# Side chain by side chain: a minibinder against SigV

A tyrosine sat in the middle of the site, flanked by hydrophobic side chains and, farther out, by lysines. It belonged to the target, the Bacillaceae RNA polymerase sigma factor SigV, whose sequence here may represent a single domain. Every structure and ranking below was computed, with effects on binding read from a model's assessment of the predicted interface and never measured.

Target sequence: MDHISLVKKAINGNEKAFESLVKIESEKLYKTAFLYVGNKDDALDVLQETIYKAFISVDQVKQPQFFSTWLTKILIRTAYDVIRRRKKIVLDGKKHGSGSHASF

Starting minibinder, 86 residues: MVEEEFERFLDVVARLLERGEAPDMEEFEAAVELRSKLVKDPELLERFIERWKERAEEARARDEELYEDLKEERIIFVEAIKEARQ

Structure prediction before any mutation:
């Protein structure tokens, strides 16, 4: 079954088709996430969160040929969220723990 | 040479944004290597940012959406590099 046929089925709620698409896309998604977050653990977090977001919103894909770019945009936004959450945690820890540089 | 690394990376980014196409293993390994250099060298990062801006402007004439995607992507990538430094 070709990629477009799998996307059509996934858009219509076929969970097995969606799982097959994830398997096809997962290496790409991992490599892309790694380029942003720079480590395996965060890249896997980005991948897992991207898969979840894609699953609950795949019916938003207007035409099957846009699936790969649509998924890539979800991944990039998810990577940004992960980076911001880590930056916020680090800044909060630095702000509370560093003492002499608490004021900005 | 470093300019070739920049172009290779930016080709990967443009293909991802335009067509959703993954880097092959060689492209990925080169991209990871460049990323590592950018984290360690702020001056190199500044040069890379300027080349990214130029590539985005070059794309603008043919594809305004790609231009906007490249601009947004650059902001996210630069933030990731700066975060990785500390």
């Amino acid at each position: 079954m070709d990629h477009i046929s799998l996307v059509k089925k996934a858009i219509n709620g076929n969970e097995k088709a969606f799982e097959s698409l994830v398997k096809i896309e997962s290496e790409k998604l991992y490599k892309t996430a790694f380029l942003y977050v720079g480590n395996k653990d965060d890249a896997l977090d980005v991948l897992q969160e991207t898969i979840y977001k894609a699953f609950i919103s795949v019916d938003q894909v207007k035409q099957p040929q846009f699936f790969s770019t649509w998924l890539t945009k979800i991944l990039i936004r998810t990577a940004y969220d992960v980076i911001r959450r880590r930056k916020k945690i680090v800044l909060d820890g630095k702000k509370h723990g560093s003492g002499s540089h608490a004021s900005f | 040479m470093v300019e070739e690394e920049f172009e290779r990376f930016l080709d990967v980014v443009a293909r991802l944004l335009e067509r959703g196409e993954a880097p092959d293993m060689e492209e990925f390994e080169a991209a990871v290597e460049l990323r590592s250099k950018l984290v360690k060298d702020p001056e190199l990062l500044e040069r890379f940012i300027e080349r990214w801006k130029e590539r985005a402007e070059e794309a603008r004439a043919r594809d305004e959406e790609l231009y906007e995607d490249l601009k947004e992507e650059r902001i996210i990538f630069v933030e990731a590099i700066k975060e990785a430094r500390q």

That tyrosine, Tyr36, faced helix 4 of the binder, while helix 2 covered the target's Phe34 and Leu35. The loop between binder helices 1 and 2 made backbone hydrogen bonds to target Lys28 and Lys31. Each mutant was built from, and compared with, the best design up to that point, called the parent sequence.

## Helices 2 and 4, around the target's Tyr36

The first mutant, p.Phe28Ile + p.Glu73Tyr, ranked far worse than the starting design. Binder Phe28 had rested against target Lys31, Phe34 and Leu35, while binder Glu73 had hydrogen-bonded to target Tyr36 and touched target Ile76. The mutant could not be placed reliably, so there were no new contacts to read. Losing the ring on helix 2, crowding Tyr36 from helix 4, or both could have been responsible.

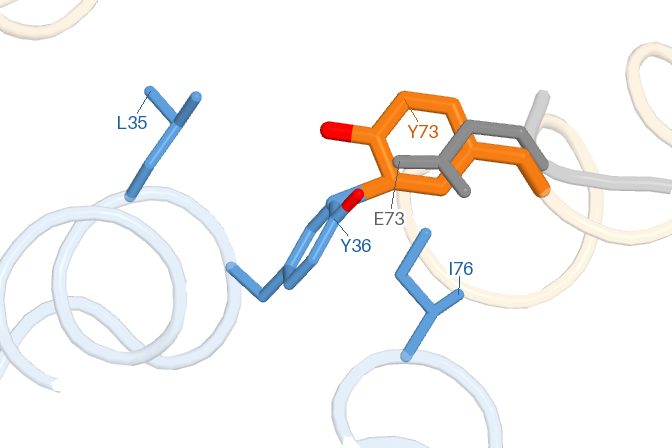
The p.Glu73Tyr replacement, with the old side chain in gray, the new one in orange, and target Leu35, Tyr36 and Ile76 in blue. The close-ups each come from a single predicted structure, whose polar contacts are dashed; the discussion ignores those that don't recur across predictions.

On its own, p.Phe28Met also ranked far worse, again without a dependable bound structure. Methionine is hydrophobic but flexible, and lacks the flat face that phenylalanine had presented to target Lys31, Phe34 and Leu35. This suggested that hydrophobicity alone was not enough here.

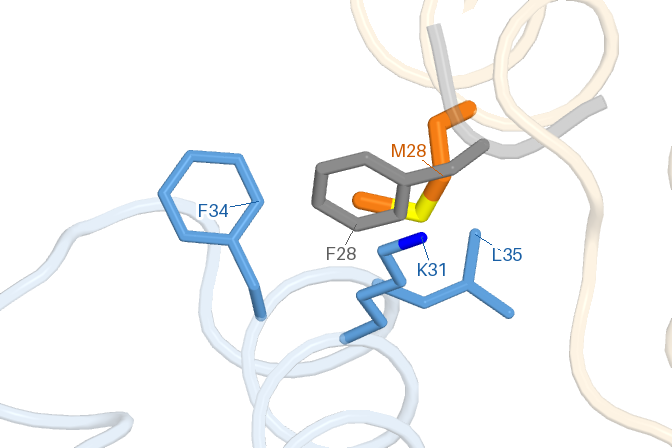
The p.Phe28Met replacement beside target Lys31, Phe34 and Leu35.

With p.Val78Ile, the ranking stayed about the same. Neither side chain at this helix 4 position kept a consistent contact with the target, so the extra carbon presumably had little to offer. The starting design remained the parent sequence.

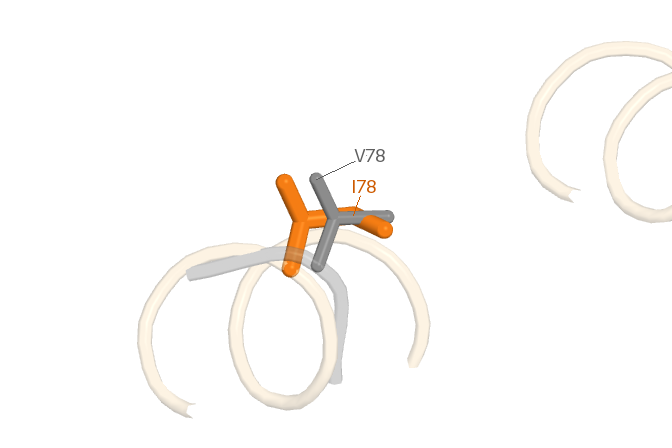
The p.Val78Ile replacement, with no target residue near enough to draw.

Two residues along, p.Ala80Ile ranked better and became the parent sequence. Alanine had touched only target Tyr36, whereas isoleucine also reached target Ala79 and Tyr80. The larger hydrophobic group probably filled space that a methyl had left open. Packing shifted elsewhere too: binder Phe9 met target Leu35, binder Phe28 and Arg35 stopped packing against that leucine, and binder Ile76 left target Tyr36.

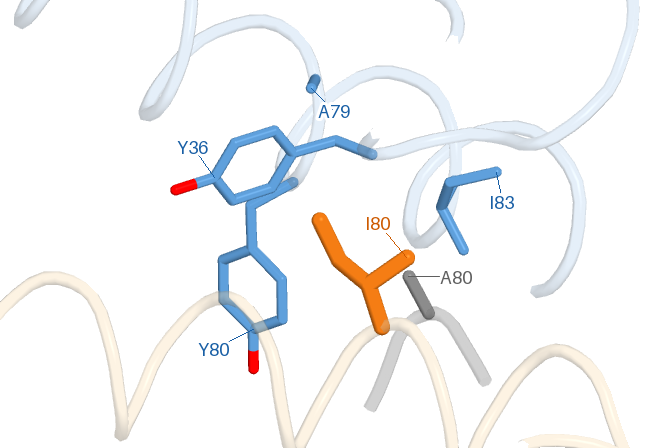
The p.Ala80Ile replacement among target Tyr36, Ala79, Tyr80 and Ile83.

## Helix 1 and the adjoining loop

In the loop, p.Ala22Ile ranked worse. Isoleucine lay against target Lys28 just as alanine had, but the backbone of binder Gly20 lost its hydrogen bond to that lysine. A bulky, beta-branched residue may have kept the loop from taking the shape that bond required.

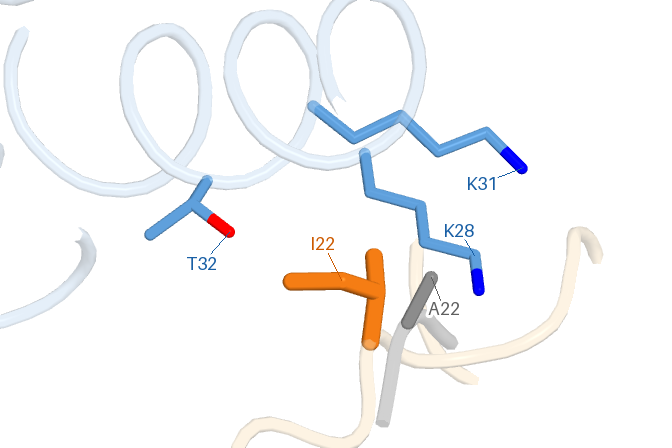
The p.Ala22Ile replacement near target Lys28, Lys31 and Thr32.

The helix 1 replacement p.Phe9Pro ranked about level with the parent sequence and was not kept. Proline gave up the contact with target Leu35, but binder Phe28 regained its own, which may have compensated. Proline usually strains a helix, and a level interface ranking was no evidence that the fold would be equally stable.

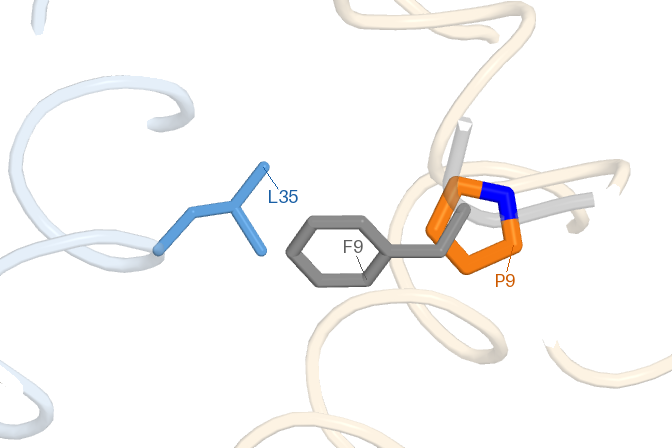
The p.Phe9Pro replacement and target Leu35.

Reversing a charge with p.Arg19Glu left the ranking essentially unchanged. The arginine, on helix 1, had only grazed target Thr69, and glutamate brushed target Ser68 and Thr69 just as lightly. Charge seemed to matter little beside these neutral residues, and arginine stayed.

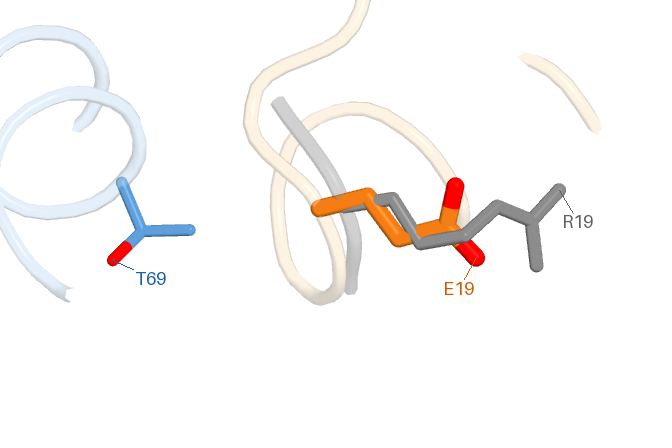
The p.Arg19Glu replacement next to target Thr69.

## Helix 2 and the target's Leu35

The p.Arg35Leu mutant ranked far worse. In the parent sequence, binder Arg35 had hydrogen-bonded to the backbone of target Leu35, Tyr36 and Val37 and lain against Val37 and Gly38, where a target helix ended. Carbonyls exposed at the end of a helix are good partners for a guanidinium group. A leucine side chain cannot donate hydrogen bonds, a likely reason that no credible complex emerged.

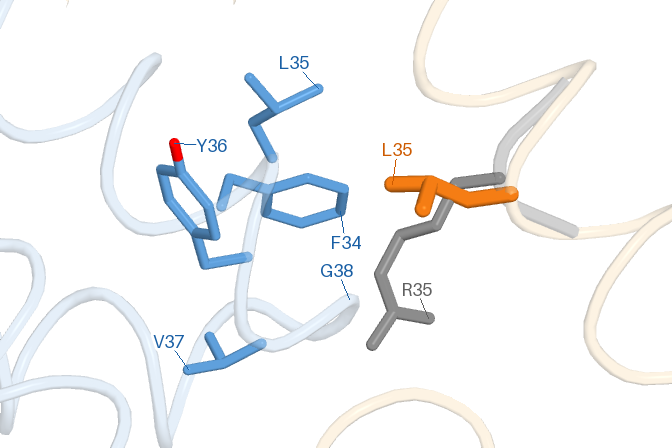
The p.Arg35Leu replacement with target Phe34, Leu35, Tyr36, Val37 and Gly38.

One helical turn earlier, p.Ala31Ile likewise ranked far worse. The alanine methyl had sat directly on target Leu35, and with isoleucine the binder's position became uncertain. The same exchange had helped at binder position 80, but here the surfaces were probably already too close to admit more bulk.

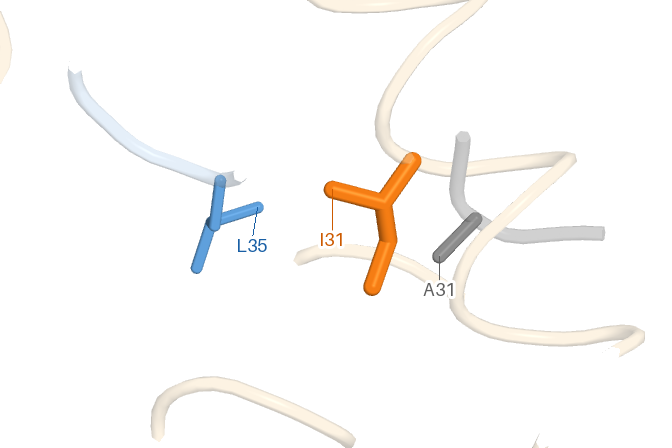
The p.Ala31Ile replacement facing target Leu35.

## The edges of the site, at target Lys28 and Lys87

Back in the loop, p.Ala22Gly ranked better and joined p.Ala80Ile in the parent sequence. Glycine kept only a glancing contact with target Lys28, and binder Pro23 exchanged its backbone hydrogen bond to target Lys31 for packing. Binder Phe28 took over from Phe9 on target Leu35, and binder Ile76 returned to target Tyr36. A smaller, more flexible loop residue may have let the helices settle, which also fitted the setback with isoleucine here.

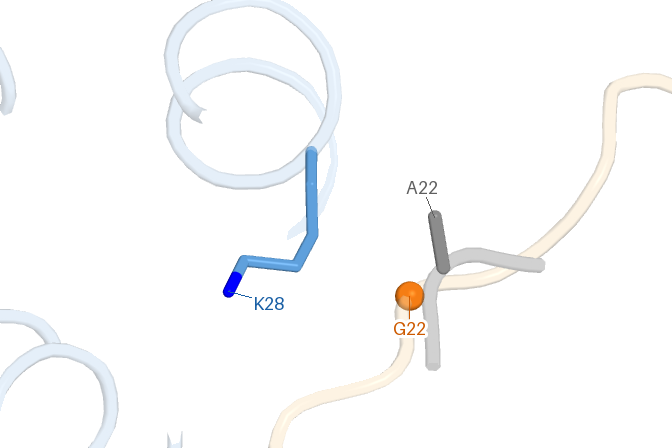
The p.Ala22Gly replacement beside target Lys28.

Together, p.Leu16Lys + p.Gly22Glu ranked far worse than this new parent sequence. Binder Leu16 had nestled against target Lys28 and Thr72, with binder Gly22 skimming the same lysine, but the mutant had no trustworthy placement. Lysine could have brought repulsion to a hydrophobic contact, and glutamate could have crowded the loop despite its complementary charge. The two effects could not be separated.

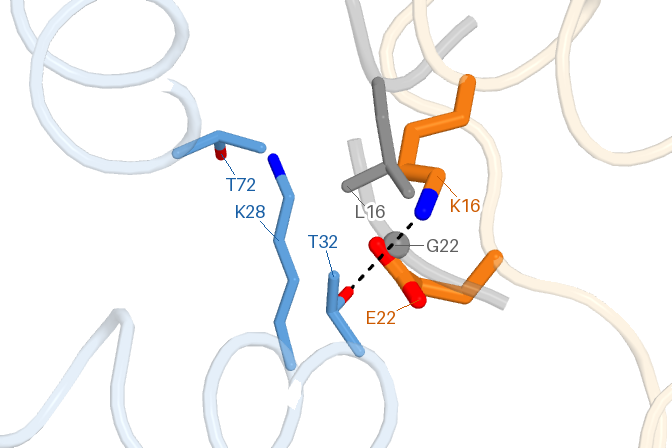
The p.Leu16Lys + p.Gly22Glu replacements with target Lys28, Thr32 and Thr72.

Near the end of helix 4, p.Glu83Arg made no real difference to the ranking and was not adopted. Arginine preserved the packing against target Ile83 and Lys87 but lost the salt bridge to Lys87. It also touched target Arg84, bringing like charges together. The contacts did not explain why this cost so little.

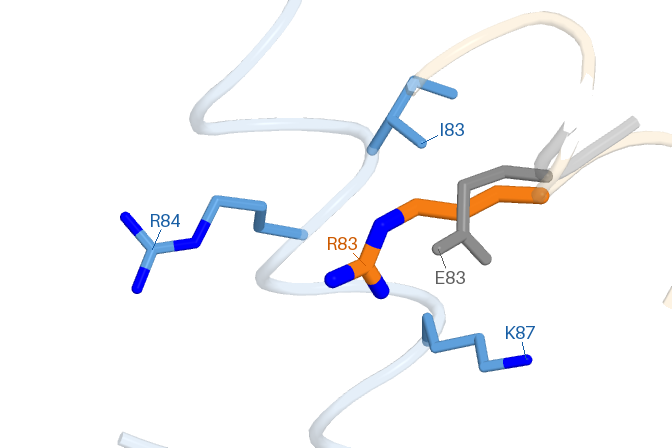
The p.Glu83Arg replacement near target Ile83, Arg84 and Lys87.

The pair p.Gly20Phe + p.Phe28Gln ranked far worse. Binder Phe20 retained the backbone hydrogen bond to target Lys28 and added a contact with target Ser68. Binder Gln28, however, held only target Phe34, letting go of Lys31 and Leu35. Target Leu35 picked up binder Phe9 but lost binder Ala31 and its backbone bond from binder Arg35, while binder Leu16 left target Lys28. This pattern pointed to a loosened helix 2, although the loop replacement could have contributed.

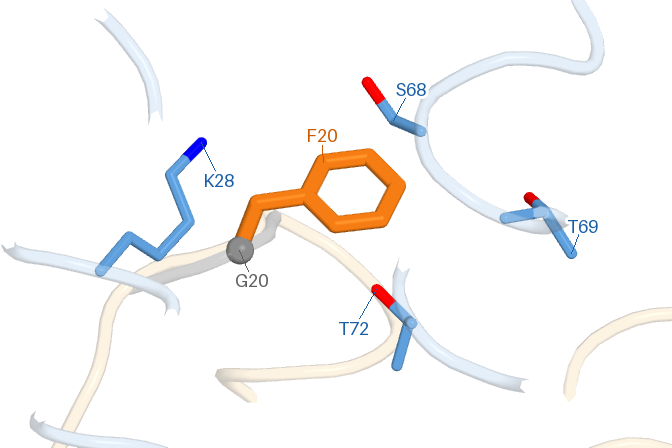
The p.Gly20Phe replacement near target Lys28, Ser68, Thr69 and Thr72, with the old binder superimposed on the new pose.

## Across the central face, from target Lys73 to Phe34

The conservative replacement p.Asp69Glu ranked worse. On helix 4, binder Glu65 and Asp69 had each formed a salt bridge with target Lys73. The longer Glu69 kept its bridge and packed along the lysine, but Glu65 lost its own. The shorter aspartate apparently made it easier for the acids to share their partner.

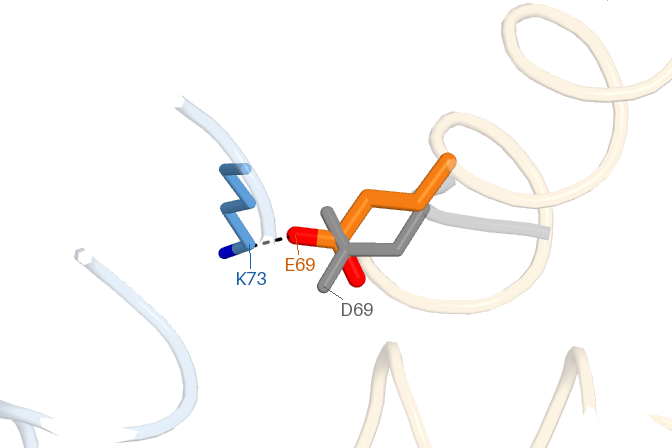
The p.Asp69Glu replacement and target Lys73.

A worse ranking also followed p.Leu16Phe + p.Glu73Arg. Binder Phe16 touched target Lys28 and Thr72 as leucine had, and binder Arg73 touched target Ile76, which was all that Glu73 still did in this parent sequence. Binder Pro23 recovered its hydrogen bond to target Lys31, while binder Arg35 gained packing on target Leu35 and lost its bond to the backbone of target Val37. These shifts offered no clear explanation, though a new positive charge may have suited this basic surface poorly.

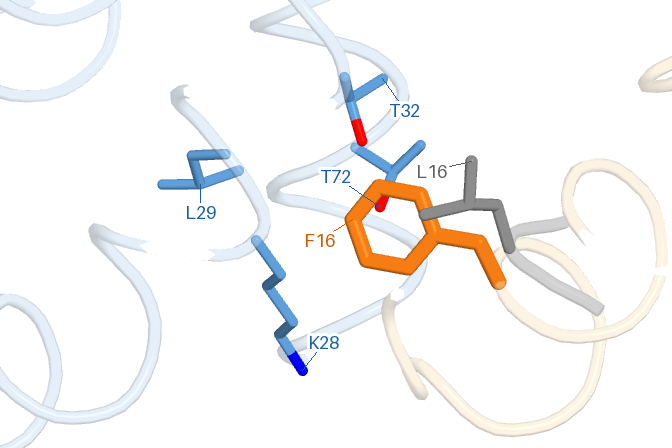
The p.Leu16Phe replacement among target Lys28, Leu29, Thr32 and Thr72.

With p.Ala31Arg, the design ranked far worse. A long, charged side chain took the place of the methyl on target Leu35, and the prediction no longer settled on a reliable complex. Since hydrophobic isoleucine had fared similarly, lack of room was the simplest inference covering both.

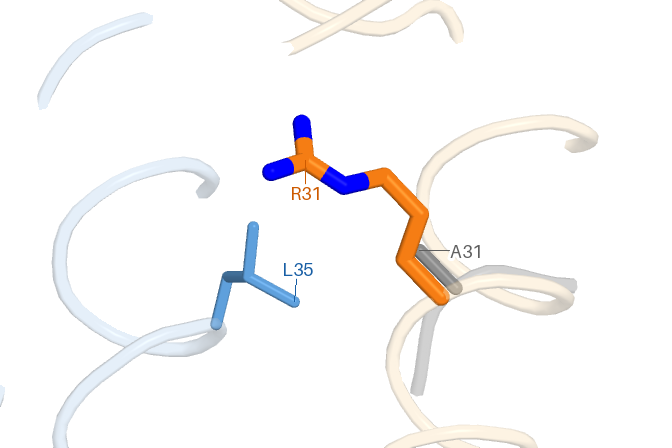
The p.Ala31Arg replacement facing target Leu35.

The p.Phe28Trp + p.Glu73Asp mutant ranked far better and was kept. Binder Trp28 lay against target Lys31 and Phe34 and hydrogen-bonded to the Lys31 backbone, something an indole can do and a phenyl ring cannot. It no longer covered target Leu35, but binder Phe9 did. Binder Asp73 stayed against target Ile76 and restored the hydrogen bond and packing with target Tyr36 that Glu73 had made at the start.

Some packing was lost, as binder Leu16, Pro23 and Ile76 left target Lys28, Lys31 and Tyr36, respectively. The new hydrogen bonds plausibly outweighed this, but neither replacement was tried alone, so the credit belonged to the pair.

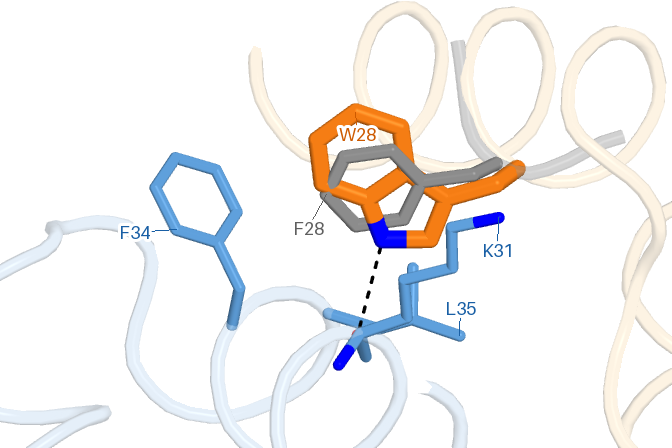
The p.Phe28Trp replacement beside target Lys31, Phe34 and Leu35.

## The interface as a whole

The best design overall carried p.Ala22Gly + p.Phe28Trp + p.Glu73Asp + p.Ala80Ile. It ranked far better than the starting minibinder, and its interface was predicted with confidence.

Final sequence: MVEEEFERFLDVVARLLERGEGPDMEEWEAAVELRSKLVKDPELLERFIERWKERAEEARARDEELYEDLKEDRIIFVEIIKEARQ

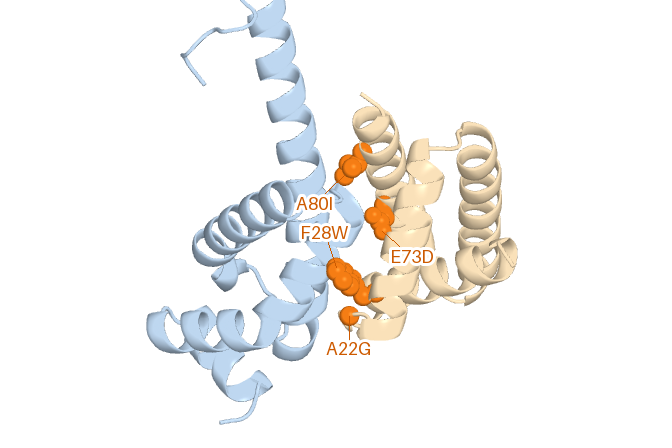
The final complex, with the target in pale blue, the binder in pale orange, and side chains that differ from the start as orange spheres.

On binder helix 2, the predictions favored a large aromatic residue at position 28 against target Lys31 and Phe34, a small alanine at 31 over target Leu35, and arginine at 35 to bond with the backbone at the end of that target helix. On helix 4, they favored isoleucine at 80 between target Tyr36 and Tyr80, and aspartate at 69 sharing target Lys73 with binder Glu65. Aspartate at binder position 73, directed at target Tyr36, was favored in combination with tryptophan at 28. Near target Lys28, glycine did best at binder position 22, with Leu16 and Gly20 left in place.

Binder positions 9, 19, 78 and 83 each tolerated the one replacement tried, without benefit. The predictions argued against bulk at 22 or 31, a nonaromatic residue at 28, a hydrophobic substitute for Arg35, and a longer acid at 69. Positive charges at 16 or 73 also looked best avoided, although that evidence came only from double mutants.